# Design review: a minibinder for a CheY-like receiver domain

The target was a CheY-like receiver domain-containing protein from Acidobacteriaceae; the sequence used may represent just one of its domains.

Target sequence: MRPKKVILCVNNNEQELSVLRFMLMTNGYRVLSASNGHEAIAIFANAPQVDLVLADTTMPGMNGVQFAERLKRVRYHAPTILLGDAQAMNGDIHVADAVLARKNCSSQELLERIKVMSARKRGPRKGAMRMPPMEQLAAAS

Starting minibinder, 69 residues: SSAELRRDAKEKLKDEEFTKRVLRYLAKATGTPVNLSGPVSESIVSLIRNFFDVLSDRALRRVVRVASQ

Folding the sequences together gives this model.
């Protein structure tokens, strides 16, 4: 059995997060979740591996673009999808590997993007490297 | 049929209490909190409608069964 891909889901809306977590888990992914960008960075820094980050663009304290910029400075890079309204994504959206508008993205399209982006990361972007064996993170969800 | 199952399930989402029970089930199944004290927004309903299209028939029947209780 191949290890499950790990998706870090960052979303301040509990209802949306519940749907996304269930959708991803029933499609064979392991899910880590955070309700804001600062929590997400802590999880990302301490997780053994994150194969893809799915982040909402409108988060209190740190928006999705700021979050994506912060992720690029960590020792390894995970593909990052920003989910939100295109107009609300002012600034340097090129920091993310994909940007999807909620109104124009079906769950089928989202799952296909996640499948493709998480599966082809043998050489992660920006020279991400395998972290040293980190102690298994506490079951932070 | 699979299409009929999804159509029938989406029709039930017009009932806000059914939609809240769906959300409660999803949150419980994933061990996460959810706030259901206010109305469910159109964007969340739309997300659930799209989500129903990617569930297996068995999983969708289970969701509908639990949310209909």

The site lay mainly along the target helix spanning E14 to N27. It comprised a polar end (E14, Q15, E16), a hydrophobic stretch (V19, L20, F22, M23) bordered by L17, S18 and R21, and nearby S107, Q108 and L111 on another helix. The binder met it chiefly with helices 2 and 3 and the loop joining them.

All structures and changes in binding described here were computed, and none was measured. Each mutant was built on the best design so far, the incumbent, and compared with it.

## 1. F51L

F51L, in binder helix 3, improved predicted binding and became the incumbent. Leucine kept the phenylalanine's contacts with target V19, F22 and M23. The backbone hydrogen bond to target S107 passed from binder position 51 to N50, and binder L36 lost contact with target Q15. An aliphatic side chain may have fitted this hydrophobic patch more easily than a rigid ring.

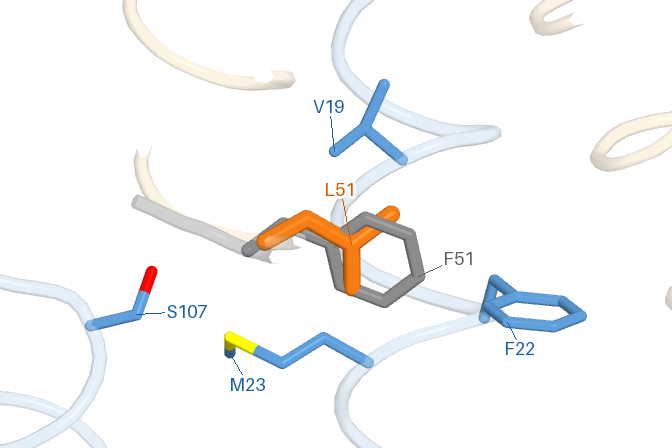
F51L with target V19, F22, M23 and S107, showing the old side chain in gray, the new one in orange and target residues in blue. These views use one predicted model apiece and draw its polar contacts as dashes; the text goes by what most predictions agree on, which may be fewer bonds.

## 2. L47Y

Predicted binding was essentially unchanged by L47Y in helix 3, so leucine stayed. Tyrosine preserved the contacts with target E16, V19 and L20 and added hydrogen bonds to E16 and R102, while binder S43 also bonded to target E16. The new bonds may only have repaid the cost of taking polar groups out of water.

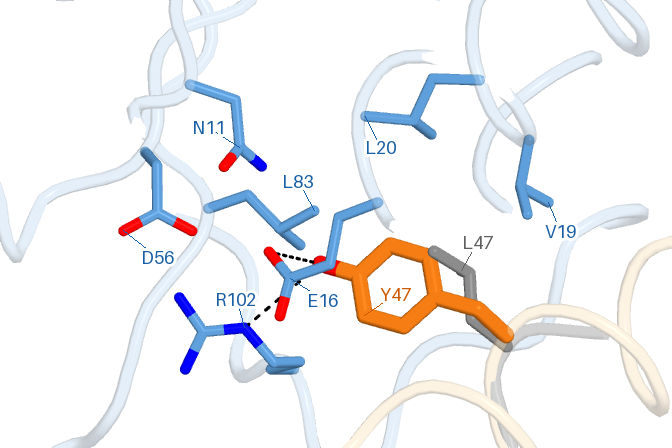
L47Y among target residues including E16, V19, L20 and R102.

## 3. R49E

R49E made no appreciable difference to predicted binding and was not kept. Neither arginine nor glutamate at this helix 3 position contacted the target consistently, which probably explained why reversing the charge was tolerated.

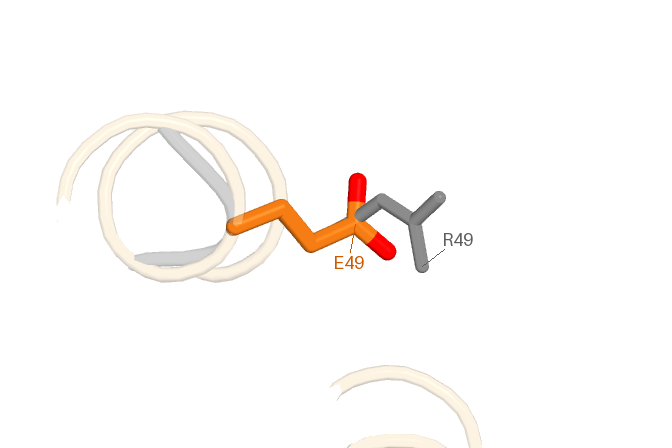
R49E, with no target residue near enough to be drawn.

## 4. L51M

With L51M, predicted binding stayed about level, and the incumbent stood. Methionine retained target V19 and M23 but gave up F22, while binder V54 gained contact with target M23. A flexible hydrophobic chain apparently served about as well as leucine.

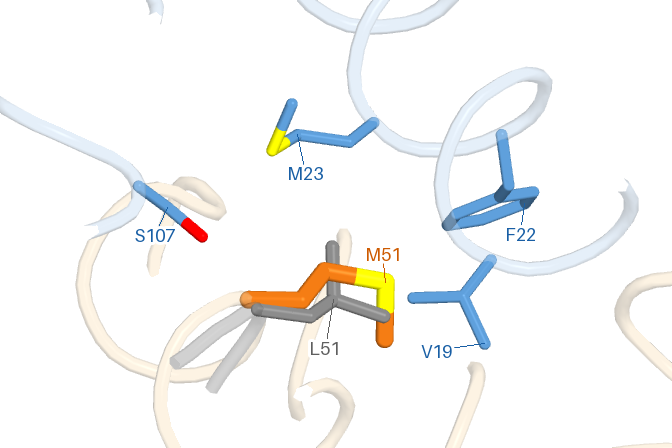
L51M beside target V19, F22, M23 and S107.

## 5. L47M

The L47M mutant roughly matched the incumbent in predicted binding and was set aside. Methionine lay against target E16, V19 and L20, as leucine had. Taken with the tyrosine result, this suggested a position that accepted several shapes of large, mostly nonpolar side chain.

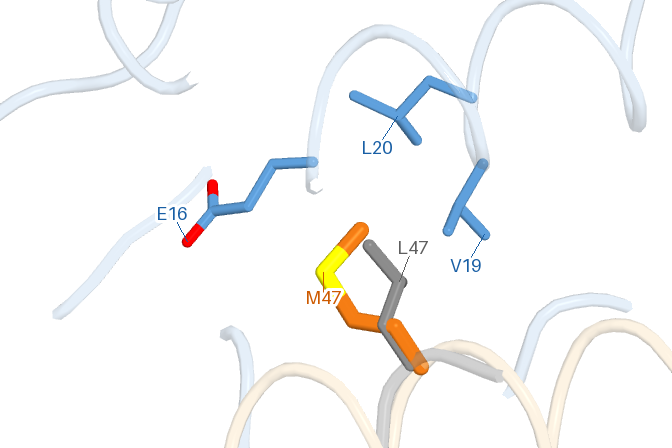
L47M with target E16, V19 and L20.

## 6. N35Q

N35Q, in the binder's connecting loop, left predicted binding about the same and was not adopted. Both residues made backbone hydrogen bonds to target E14 and Q15, a kind of interaction that a longer side chain need not disturb.

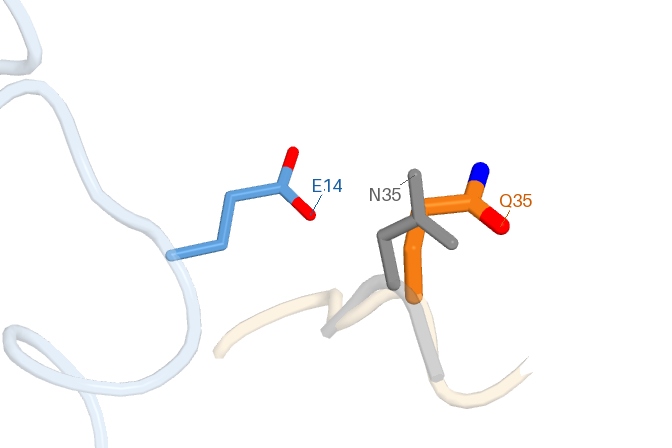
N35Q near target E14.

## 7. A27K

A27K in helix 2 reduced predicted binding, so alanine remained. Alanine had only grazed target S18, and lysine found no lasting partner, although binder T32 gained contact with that serine. A long, charged chain may have been awkward at the rim of the interface, but the contacts gave no clear cause.

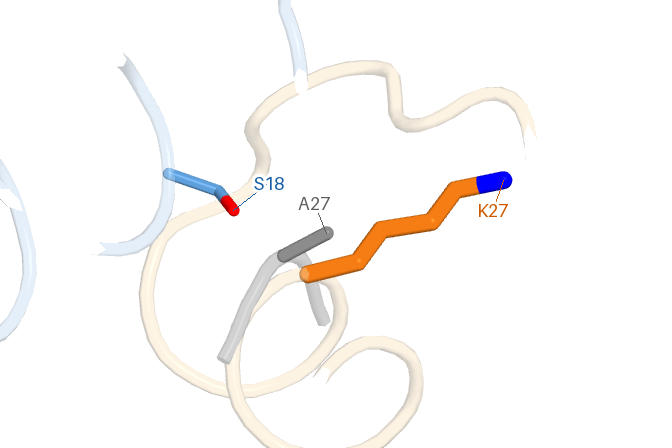
A27K near target S18.

## 8. N50I

Predicted binding fell with N50I in helix 3, and the mutation was dropped. Isoleucine kept the backbone hydrogen bond to target S107 and added packing against M23 and S107. Other helix 3 residues also gained contacts, but binder T30 lost its backbone hydrogen bond to target R21, and binder V54 parted from target Q108. The branched side chain may have shifted the binder at a cost greater than the added packing returned.

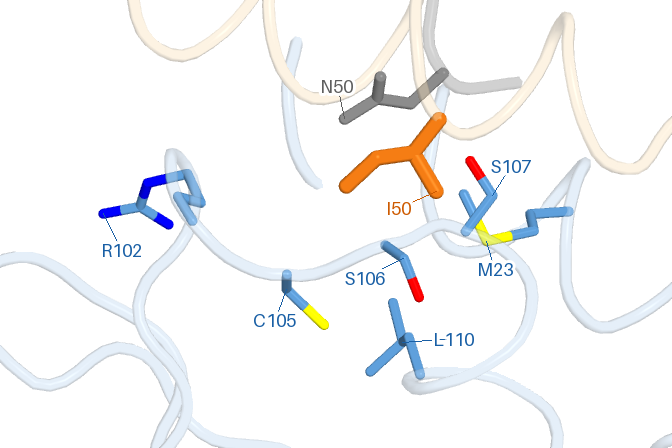
N50I among target residues including M23, R102 and S107.

## 9. N35S

N35S had little effect on predicted binding and was not carried forward. Serine maintained the backbone hydrogen bonds to target E14 and Q15, further evidence that this loop position worked through its main chain.

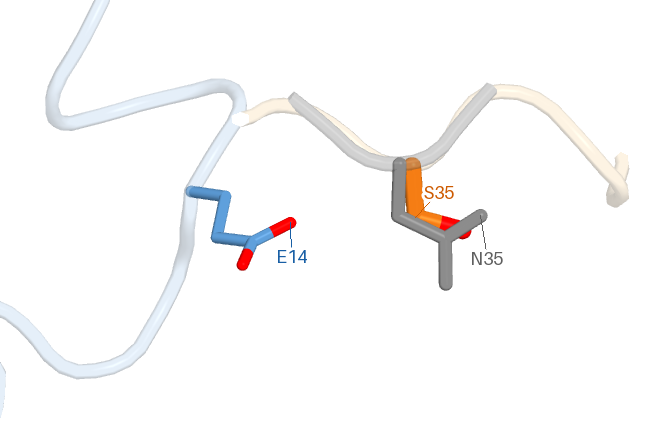
N35S near target E14.

## 10. I44F

The helix 3 mutation I44F lowered predicted binding and was discarded. Isoleucine had rested against target Q15 and E16, whereas phenylalanine met Q15 and V19. The binder loop's contacts also changed: V34 lost its packing and N35 its backbone hydrogen bond with target Q15, while binder P39 gained a backbone bond there. The bulky ring plausibly disturbed the loop's fit around that glutamine.

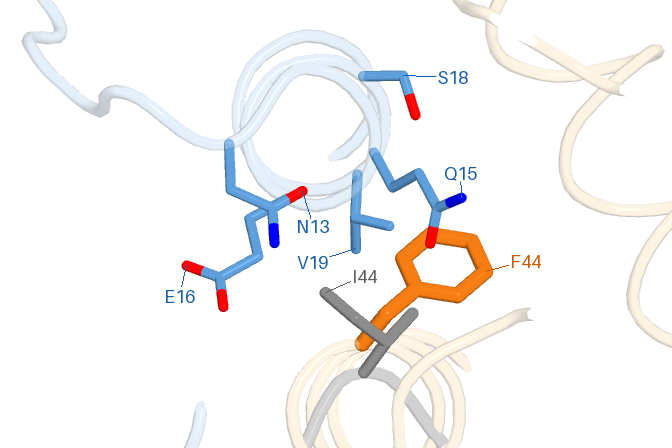
I44F with target N13, Q15, E16, S18 and V19.

## 11. I48V

No real change in predicted binding followed I48V, so isoleucine was retained. Both residues only brushed target V19 from helix 3, and removing a methyl group probably sacrificed little buried surface.

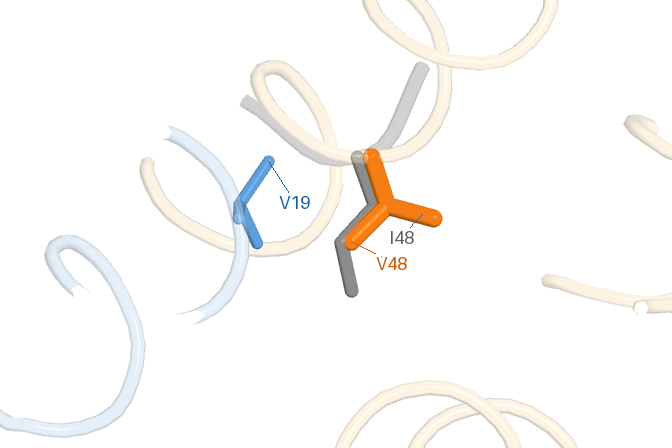
I48V near target V19.

## 12. T32D

Predicted binding was reduced by the loop mutation T32D, and the incumbent held. Aspartate kept the threonine's packing against target R21 and formed a salt bridge with it. Stripping water from the carboxylate may have cost more than the charge pair supplied.

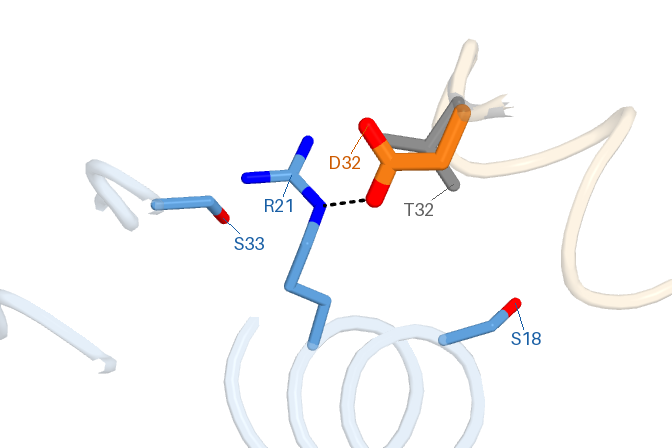
T32D with target S18, R21 and S33.

## 13. I44V

I44V was about neutral for predicted binding and was not kept. Valine still touched target Q15 but no longer E16, which gained a hydrogen bond from binder S43; binder I48 also settled against target V19. Position 44 seemed to tolerate a slightly smaller side chain better than an aromatic one.

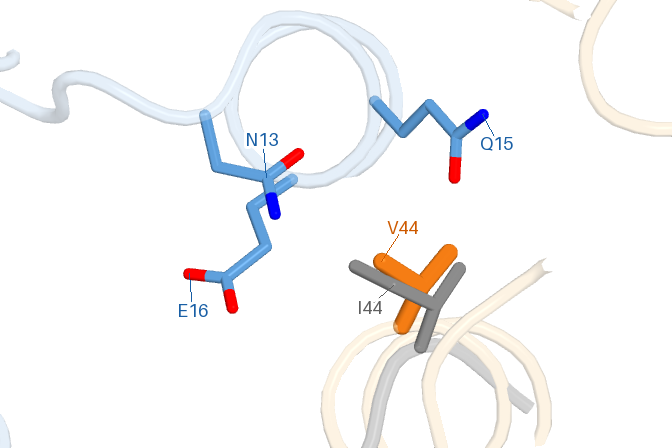
I44V beside target N13, Q15 and E16.

## 14. V63I

In helix 4, V63I left predicted binding much as it was, and valine stayed. Either residue contacted target F22, and the extra methyl group found no new partner.

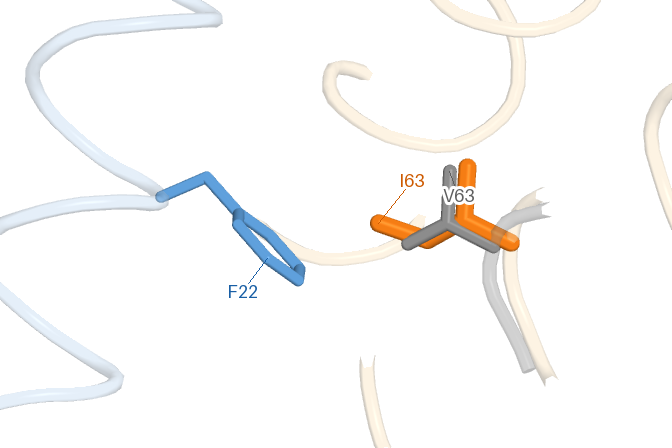
V63I beside target F22.

## 15. T32I

Predicted binding improved with T32I, which joined F51L in the incumbent. Where threonine had leaned on target R21, isoleucine spanned L17, S18 and R21. Target S18 also gained backbone hydrogen bonds with binder L26 and A27 and a hydrogen bond with T30. Binder T30 lost contact with target M25, and binder N50 its backbone bond to target S107. Given the aspartate result, this spot appeared to prefer nonpolar cover, including along the arginine's hydrocarbon stem, to an opposing charge.

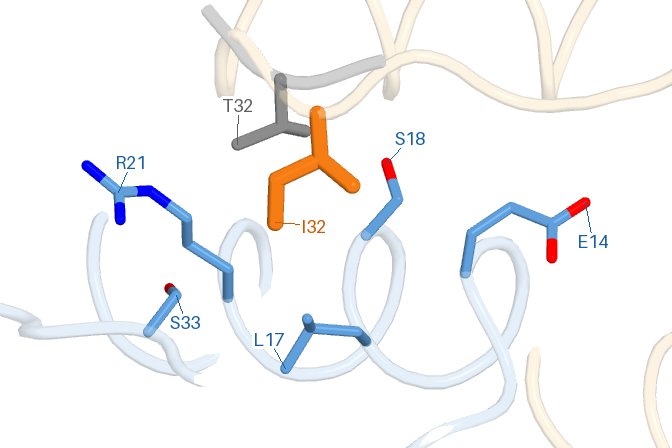
T32I with target E14, L17, S18, R21 and S33.

## 16. P33K

P33K produced no clear shift in predicted binding and was not adopted. Proline and lysine alike made only marginal contact with target E14 from the loop. The hydrogen bonds to target S18 disappeared, while binder T30 regained target M25 and binder I32 reached target E14. This hinted that the benefit of isoleucine at position 32 did not depend on those bonds.

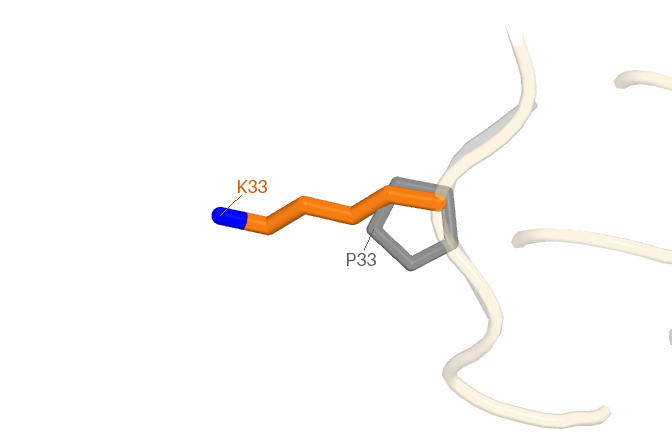
P33K, with no target residue within drawing distance.

## 17. L23F

L23F in helix 2 greatly reduced predicted binding and was rejected. Phenylalanine kept the leucine's contact with target Q15 and extended to V19. Binder N50 recovered its backbone hydrogen bond to target S107, but those from binder L26 and A27 to target S18, and from binder N35 to target E14, were lost. The ring may have crowded helix 2 and the loop out of position, though the contacts alone did not explain so large a drop.

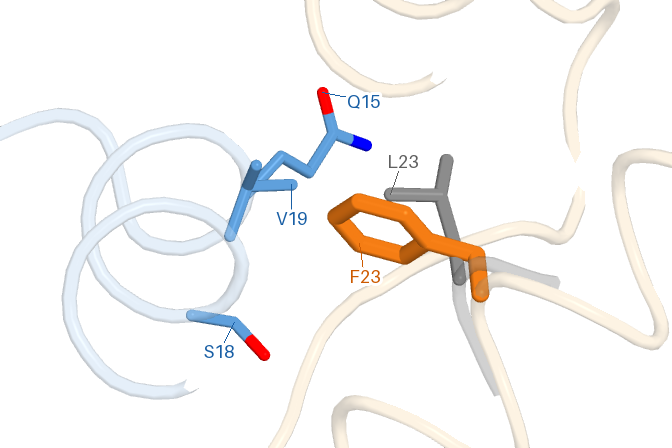
L23F with target Q15, S18 and V19.

## 18. N35S

Made on the incumbent that now carried T32I, N35S again left predicted binding practically unchanged, and asparagine remained. Serine kept the backbone hydrogen bond to target Q15 but lost the one to E14, while binder N50 regained its bond to target S107. The E14 bond was apparently either dispensable or compensated.

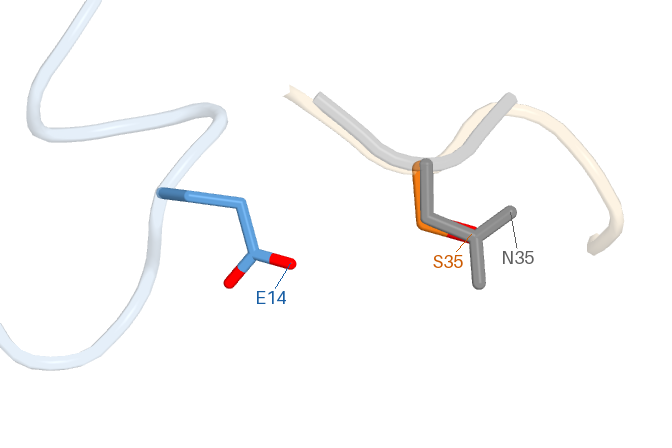
N35S beside target E14.

## The final design

The best design was F51L+T32I, with improved predicted binding over the start and a confidently modelled interface.

Final sequence: SSAELRRDAKEKLKDEEFTKRVLRYLAKATGIPVNLSGPVSESIVSLIRNLFDVLSDRALRRVVRVASQ

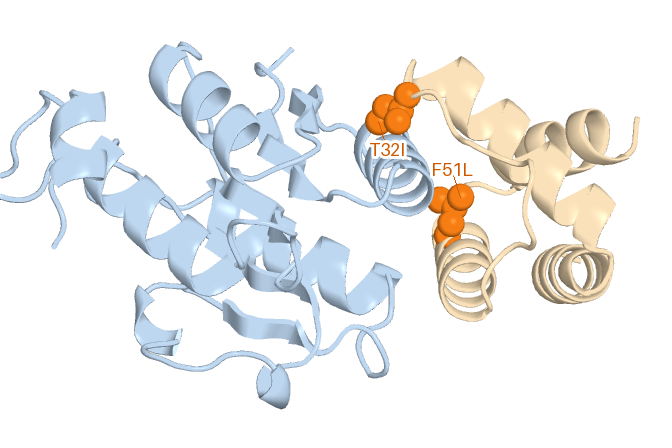
The final complex, with the target in pale blue, the binder in pale orange and the F51L+T32I side chains as orange spheres.

## What this target wants from a binder

The predictions favored aliphatic side chains at binder positions 51 and 32: leucine at 51 against target V19, F22 and M23, with methionine about as good, and isoleucine at 32 across target L17, S18 and R21. Binder Y25, L26, A29, T30 and L55 surrounded target F22, and binder V54 bridged target M23 and the helix bearing S107, although none of these was varied.

Toward the polar end, the predictions preferred leucine at binder position 23 and isoleucine or valine at 44. Position 47 accepted leucine, methionine or tyrosine, and position 35, bonding through its backbone, accepted asparagine, glutamine or serine. The mutations tried at 33, 48, 49 and 63 mattered little.

The predictions argued against phenylalanine near target Q15, at binder position 44 and above all at 23, and against lysine at 27, aspartate at 32 and isoleucine at 50. Overall they favored modest, well-fitted nonpolar side chains, while added bulk, hydrogen bonds or a salt bridge gave no assurance of better predicted binding.